# Substitutions in a minibinder against a DivIVA domain-containing protein

The surface this binder covers is made of helices and neighboring loops on a DivIVA domain-containing protein from Aeromicrobium. It mixes nonpolar side chains with charged and polar groups.

Target sequence: MSGPVFRTTRWRTGYRVDDVDDFLADVLPRVTDRPDPALAERIVQARFATVHLGAGYDMSDVDAYLDDLVGRVGGPPAPGA

The starting design, a helical minibinder of 66 residues: SLEEEIEEIIDEIEQRIRVFRRKMKLLAASGGGSASEVERAFEAFMEEIFEALKRLIAAIRKLEKQ

A model of the two together, with the target as the first chain:
Amino acid sequence: MSGPVFRTTRWRTGYRVDDVDDFLADVLPRVTDRPDPALAERIVQARFATVHLGAGYDMSDVDAYLDDLVGRVGGPPAPGA
Amino acid sequence: SLEEEIEEIIDEIEQRIRVFRRKMKLLAASGGGSASEVERAFEAFMEEIFEALKRLIAAIRKLEKQ
Repeated sequence: MSGPVFRTTRWRTGYRVDDVDDFLADVLPRVTDRPDPALAERIVQARFATVHLGAGYDMSDVDAYLDDLVGRVGGPPAPGA
Repeated sequence: SLEEEIEEIIDEIEQRIRVFRRKMKLLAASGGGSASEVERAFEAFMEEIFEALKRLIAAIRKLEKQ
């Protein structure tokens, strides 16, 4: 399976889909197995417009993905490299 | 409306908390970060939250006058 899959919201605030998709389309191709502190900081500072009605991405799903991603991008090099 | 303004400020506060959490996870992943990096991140976070809370209190006071 390619790329992350986020649940969409209906009855609560979610992240604007285009903002999240545009951000990940820019960031994910730059992720490698080597630490990249500048990219990690971009991920740390990511903010997305919210939507209160209509479809948005579930904020918990997006936040959990970004939390994991920042650890991988900014953490120590992969062992055995 | 005042209710919409209050909701927007709460959304801003929640996003600031999420950004701060990601910063702390990054510092932990990179070996804990230096004490000065943690201190600067915390100070920036607290300043931003304090300003948002001042705006929230002001909005709530306006709503109480209705």

All structures and binding outcomes here are computed predictions, not measurements. Each design alters the running best, which is initially the starting sequence. Target residues are always identified as such, and all others belong to the binder.

1. Problem: Do R16A, R22A and K23Q, all in the first helix, bring about stronger predicted binding than the starting design's? Solution: No, predicted binding weakens. Originally, R16 sits near the like-charged target R47, R22 hydrogen-bonds to the target backbone and pairs with target D63, and K23 forms a salt bridge with target E41. The variant cannot be placed reliably on the target, and no single substitution can take the blame.

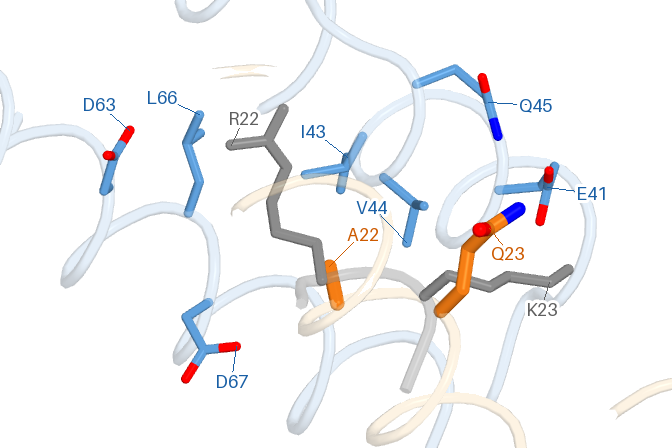
R22A and K23Q near target E41, V44 and D63, with old side chains gray, new ones orange and target residues blue. Here and below, any dashes link polar atoms that lie close in one sampled model; the text follows the consensus of the predictions, so the two can differ.

2. Problem: Is the binder predicted to be worse after R22G alone? Solution: Yes, far worse. R22 hydrogen-bonds to the backbone of target I43, V44 and A46, lies against target V44 and L66, and pairs with target D63. Glycine has no side chain for these jobs and tends to destabilize helices, which may explain why no dependable complex emerges.

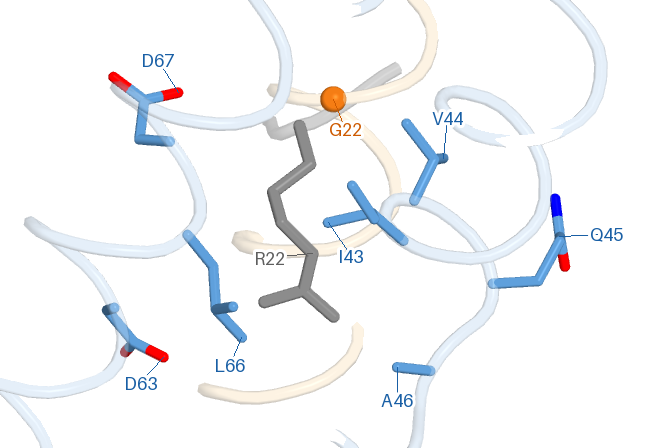
R22G beside target I43, V44, A46 and D63.

3. Problem: Is R18A, in the first helix, likely to make the binder stickier? Solution: Yes, likely stickier, and R18A is carried forward. Alanine gives up a salt bridge with target D63 and only grazes that residue. Elsewhere, D11 gains packing against target T50, Q15 against target Y15, and R22 against target I43. Removing a long side chain may let the helix settle more closely, outweighing the lost charge pair.

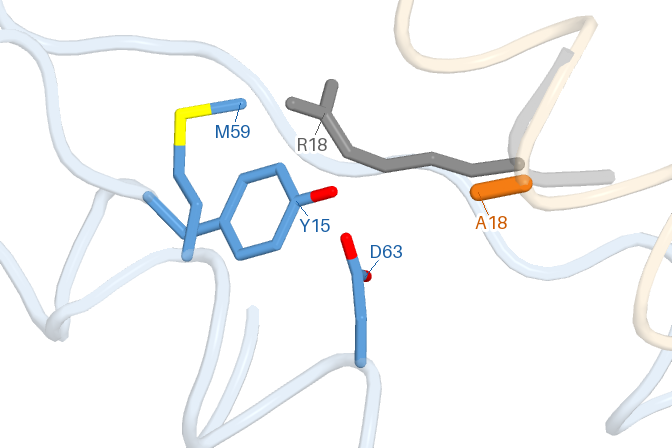
R18A with target Y15, M59 and D63.

4. Problem: Does D11N bring about stronger predicted binding than that of the running best? Solution: No, it weakens in the model. From the first helix, D11 hydrogen-bonds to target loop residues T50 and H52, whereas asparagine only brushes them and target T13. The two side chains are similar in size, so the charged carboxylate, a strong hydrogen-bond acceptor, probably makes the difference.

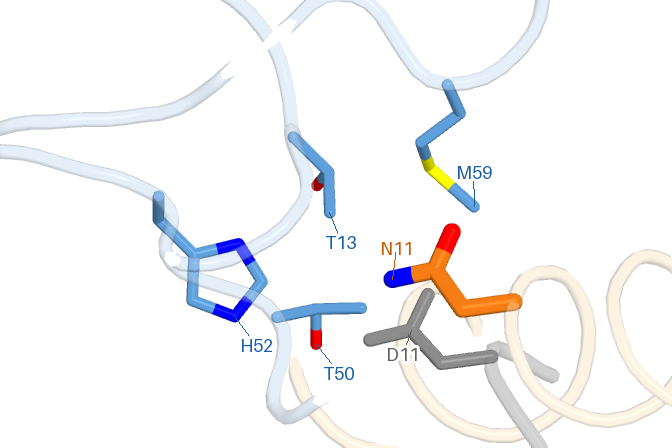
D11N among target T13, T50 and H52.

5. Problem: Is the binder expected to be worse after L26V? Solution: Yes, much worse. L26, in the first helix, fills a nonpolar patch formed by target A40, V44, V70 and G74. Valine reaches only target V44 and V70, and new packing between K25 and target V70 does not compensate. Valine seems too short for this patch, and it also suits helices less well.

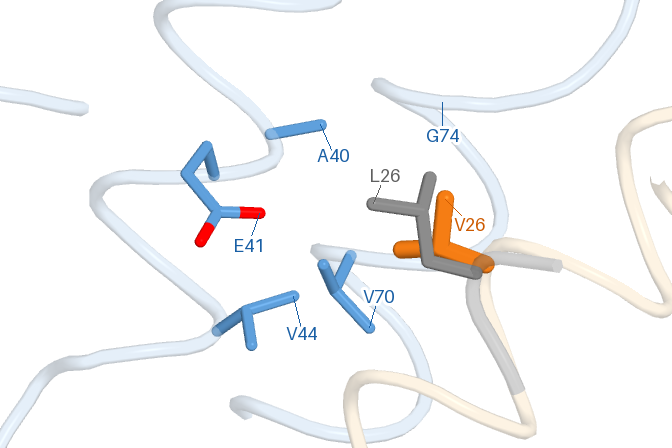
L26V facing target A40, V44, V70 and G74.

6. Problem: Are the first-helix substitutions E7I, E12K and L26K likely to make the binder stickier? Solution: No, likely far less sticky. Beforehand, E7 rests on target H52, E12 skims target R47, and L26 occupies the nonpolar patch. Afterward, the binder's placement is uncertain. Burying a lysine charge in that patch is a plausible cost, though this design does not isolate it.

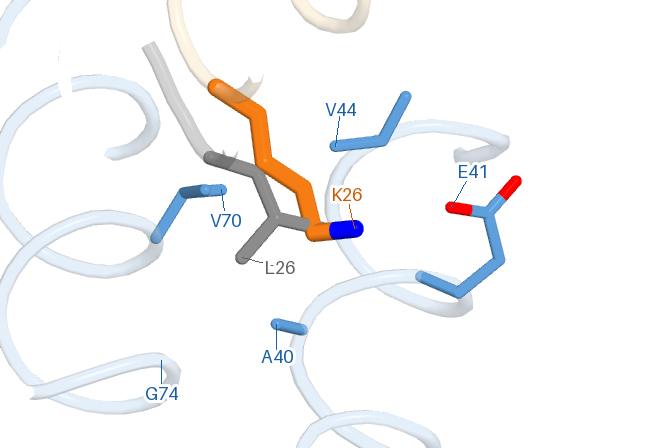
L26K near target A40, V44, V70 and G74.

7. Problem: Does K23Y strengthen predicted binding? Solution: No, predicted binding falls. K23 pairs with target E41 and leans on target V44. Tyrosine loses the salt bridge and hardly meets target V44, while R22 loses its packing against target I43. Lysine apparently suits this spot because it combines a flexible hydrocarbon stem with a positive tip.

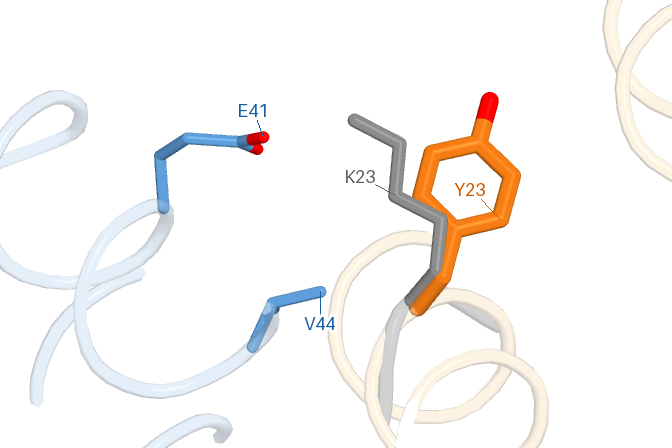
K23Y beside target E41 and V44.

8. Problem: Is the binder predicted to be worse than the running best after R22S? Solution: Yes, by a wide margin. Serine can form hydrogen bonds, but it is probably too short to link the target backbone to target D63 as arginine does, and the model finds no convincing bound arrangement. Since serine and glycine both fare badly, glycine's flexibility is unlikely to be the whole explanation for design 2.

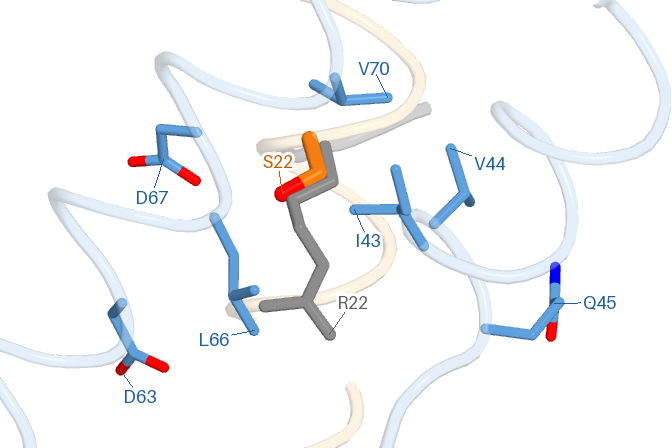
R22S laid onto the earlier design's pose, near target I43, V44, D63 and L66.

9. Problem: Are D11E, R21I and L26M likely to make the binder stickier? Solution: No, likely much less sticky. These first-helix changes lengthen the aspartate that bonds to target T50 and H52, remove the arginine paired with target D67, and reshape the side chain in the nonpolar patch. With no trustworthy structure for the variant, their separate effects remain unknown.

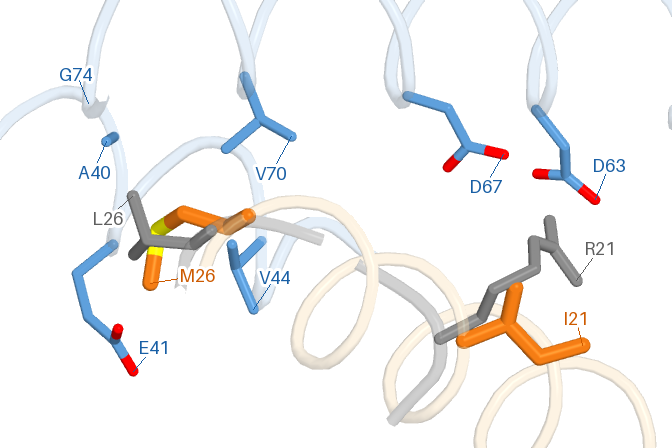
L26M and R21I with target V44, D67 and V70.

10. Problem: Does V19E bring about stronger computed binding? Solution: No, it comes out weaker. V19, in the first helix, nestles against target V44, Q45 and R47. Glutamate trades that packing for a salt bridge with target R47. A charged group must shed water to enter an interface, and the new pairing probably cannot repay both that cost and the lost packing.

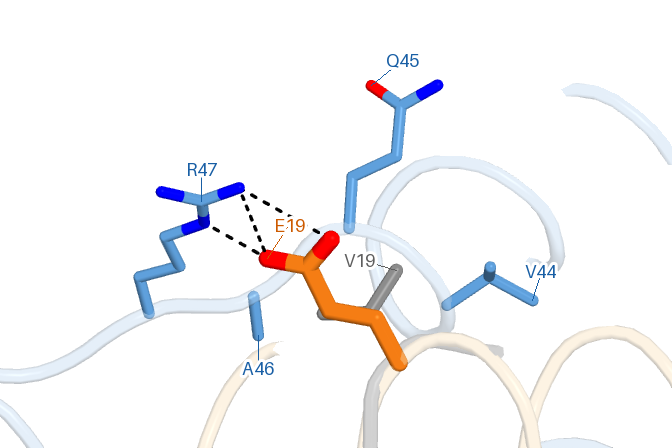
V19E alongside target V44, Q45 and R47.

11. Problem: Is the binder expected to be worse after E14Y? Solution: No, it is predicted to bind better, and E14Y joins R18A in the running best. Glutamate at this first-helix position scarcely reaches target M59. Tyrosine packs against it and hydrogen-bonds to target D63. The ring appears to suit the methionine, while the hydroxyl offers the nearby aspartate a donor that glutamate lacks.

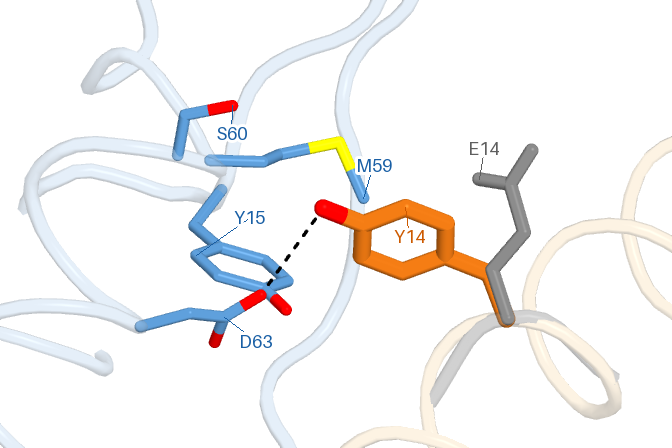
E14Y with target Y15, M59, S60 and D63.

12. Problem: Is V19W likely to make the binder stickier? Solution: No, likely less sticky. Tryptophan keeps the packing against target V44 and Q45 and adds a hydrogen bond to the latter. However, it stops packing against target R47, and R22 loses its hydrogen bond to the backbone of target V44. Together with V19E, this suggests that a compact nonpolar side chain fits best.

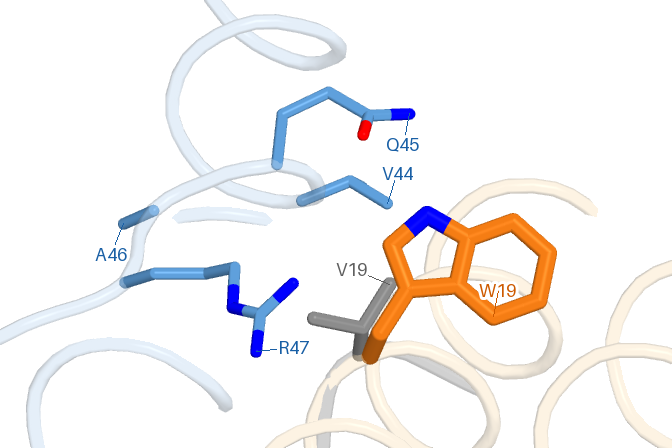
V19W next to target V44, Q45 and R47.

13. Problem: Does E48D bring about stronger predicted binding? Solution: No, it roughly matches the running best, which stays as it is. Position 48 lies in the second helix, and neither acid holds a steady contact with the target here, so shortening the side chain has little to disturb.

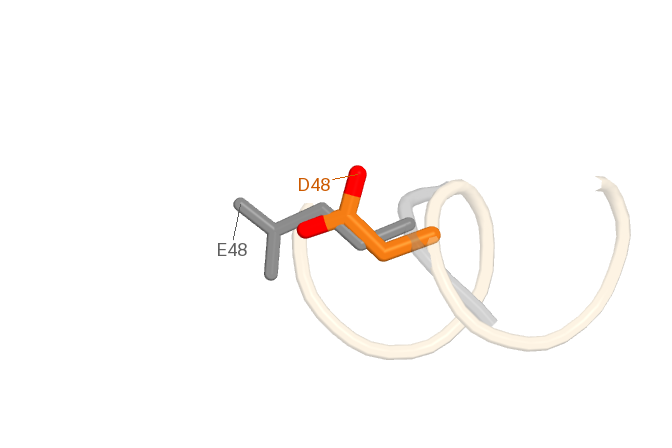
E48D, with no target residue close enough to draw.

14. Problem: Is the binder predicted to be worse after E7N? Solution: No, it is expected to bind about the same, and the substitution is not kept. Glutamate's packing against target H52 dwindles to a light touch with asparagine, and A29 loses its packing against target G71. Neither contact seems decisive in this setting.

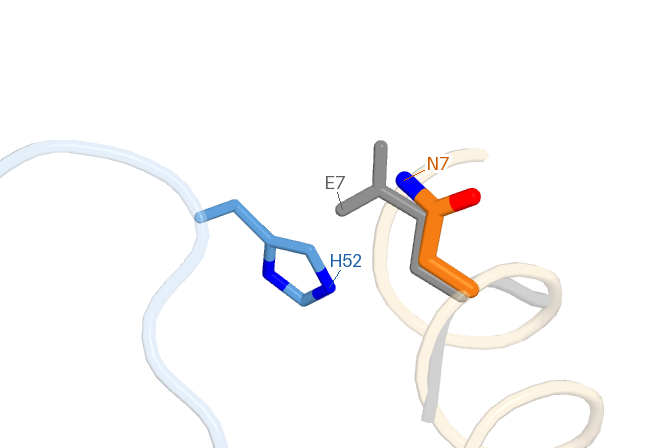
E7N beside target H52.

15. Problem: Is E7L likely to make the binder stickier? Solution: No, likely about unchanged, so the running best stands. Leucine rests on target H52, as glutamate does. With acidic, neutral polar and nonpolar side chains performing alike, position 7 appears to be tolerant.

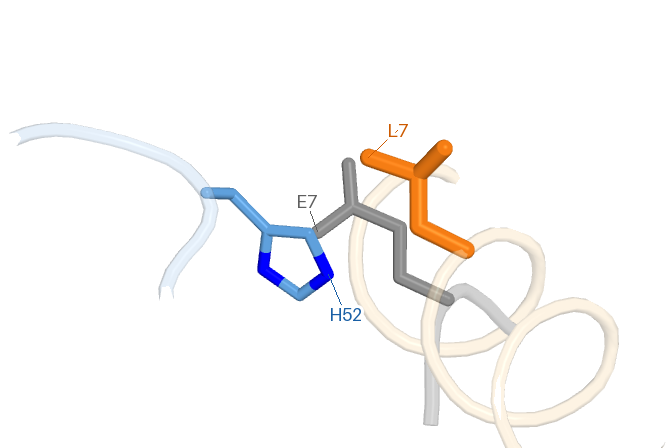
E7L beside target H52.

16. Problem: Does E8D strengthen modeled binding? Solution: No, it stays about level with the running best and is set aside. E8, in the first helix, has no lasting target contact. Aspartate makes glancing contact with target H52, while A29 no longer packs against target G71. These shifts at the edges of the interface seem to matter little.

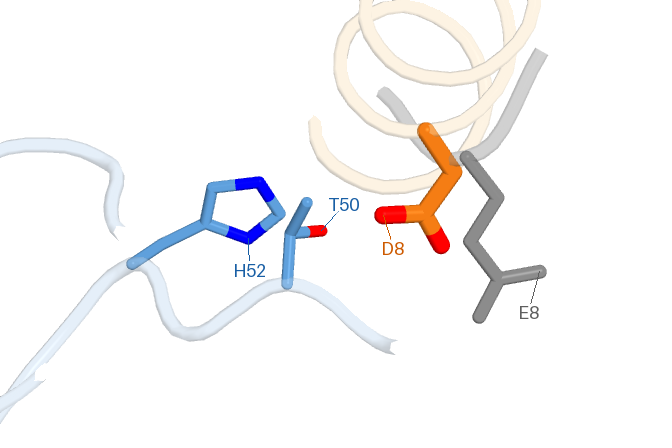
E8D near target T50 and H52.

17. Problem: Is the binder expected to be worse after E7L, R16N and A29V? Solution: No, it is predicted to bind better, and all three are carried forward. L7 keeps the contact with target H52. N16 replaces a like-charge encounter with target R47 with a hydrogen bond, and E48 gains a salt bridge to the same arginine. V29, late in the first helix, extends alanine's packing from target G71 to target G74 and G75 as well. E7L alone makes little difference, so charge relief and broader packing are the likelier causes, but their shares cannot be separated.

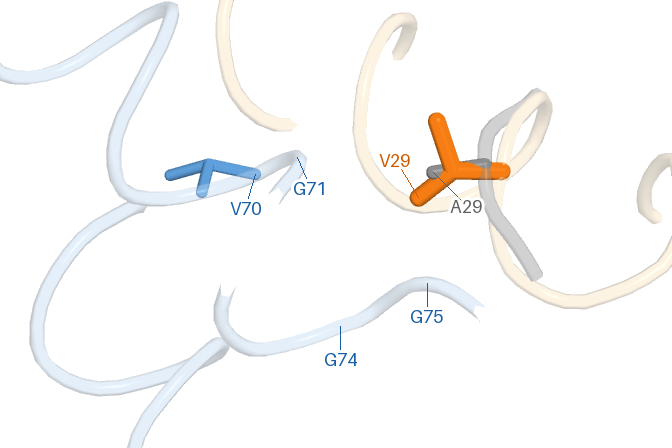
A29V with target V70, G71, G74 and G75.

18. Problem: Is E8D likely to make this updated running best stickier? Solution: No, binding is likely much the same, and E8 stays. Aspartate again just brushes target H52, where glutamate makes no steady contact. The same result in two backgrounds suggests that either acid will serve.

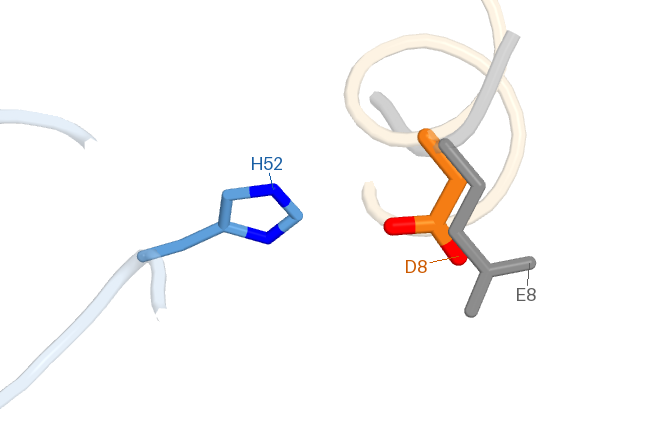
E8D near target H52.

19. Problem: Does R22S bring about stronger predicted binding in this background? Solution: No, predicted binding weakens sharply. R22 here bonds to the backbone of target I43, V44 and A46, pairs with target D63, and lies against target V44, L66, D67 and V70. Serine again leaves the complex poorly defined, so the gains elsewhere apparently cannot replace this network.

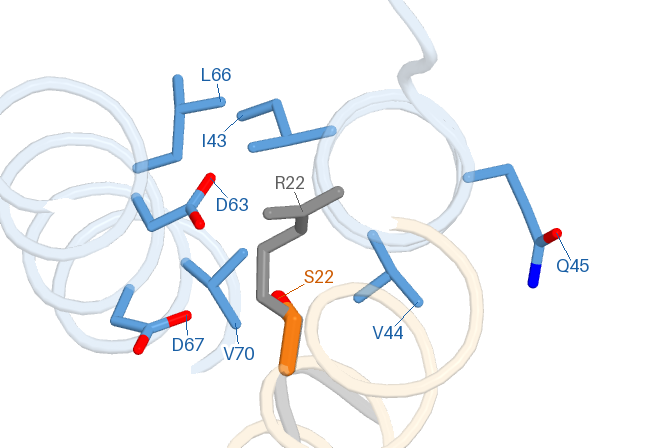
R22S among target I43, V44, D63, L66, D67 and V70.

The overall best is design 17, which carries E7L, E14Y, R16N, R18A and A29V. It is predicted to bind far better than the starting design, and its interface is modeled with confidence.

Final sequence: SLEEEILEIIDEIYQNIAVFRRKMKLLAVSGGGSASEVERAFEAFMEEIFEALKRLIAAIRKLEKQ

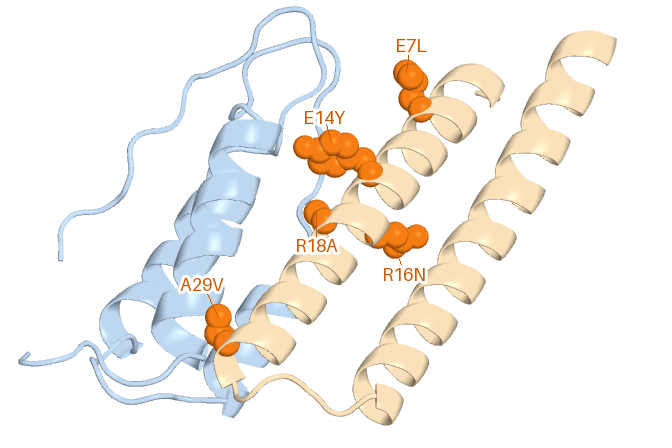
The whole final complex, with the target pale blue, the binder pale orange and side chains that differ from the start as orange spheres.

The predictions favor a binder that lays one helix across this surface, anchored by arginine at 22 and leucine at 26. The arginine links the target backbone to target D63, and the leucine spans target A40, V44, V70 and G74. Around them, the models prefer a compact valine at 19, aspartate at 11 for target T50 and H52, lysine at 23 for target E41, and tyrosine at 14 for target M59 and D63. Alanine does better than arginine at 18. Q15 and R21 also make polar contacts, though neither is tested alone.

Asparagine at 16 and valine at 29 are favored as part of a group, while positions 7, 8 and 48 tolerate the substitutions tried, the last of these before its salt bridge forms. The predictions argue against shortening the side chains at 22 or 26, neutralizing those at 11 or 23, and putting an acid or a bulky ring at 19, even when doing so adds a salt bridge or hydrogen bond.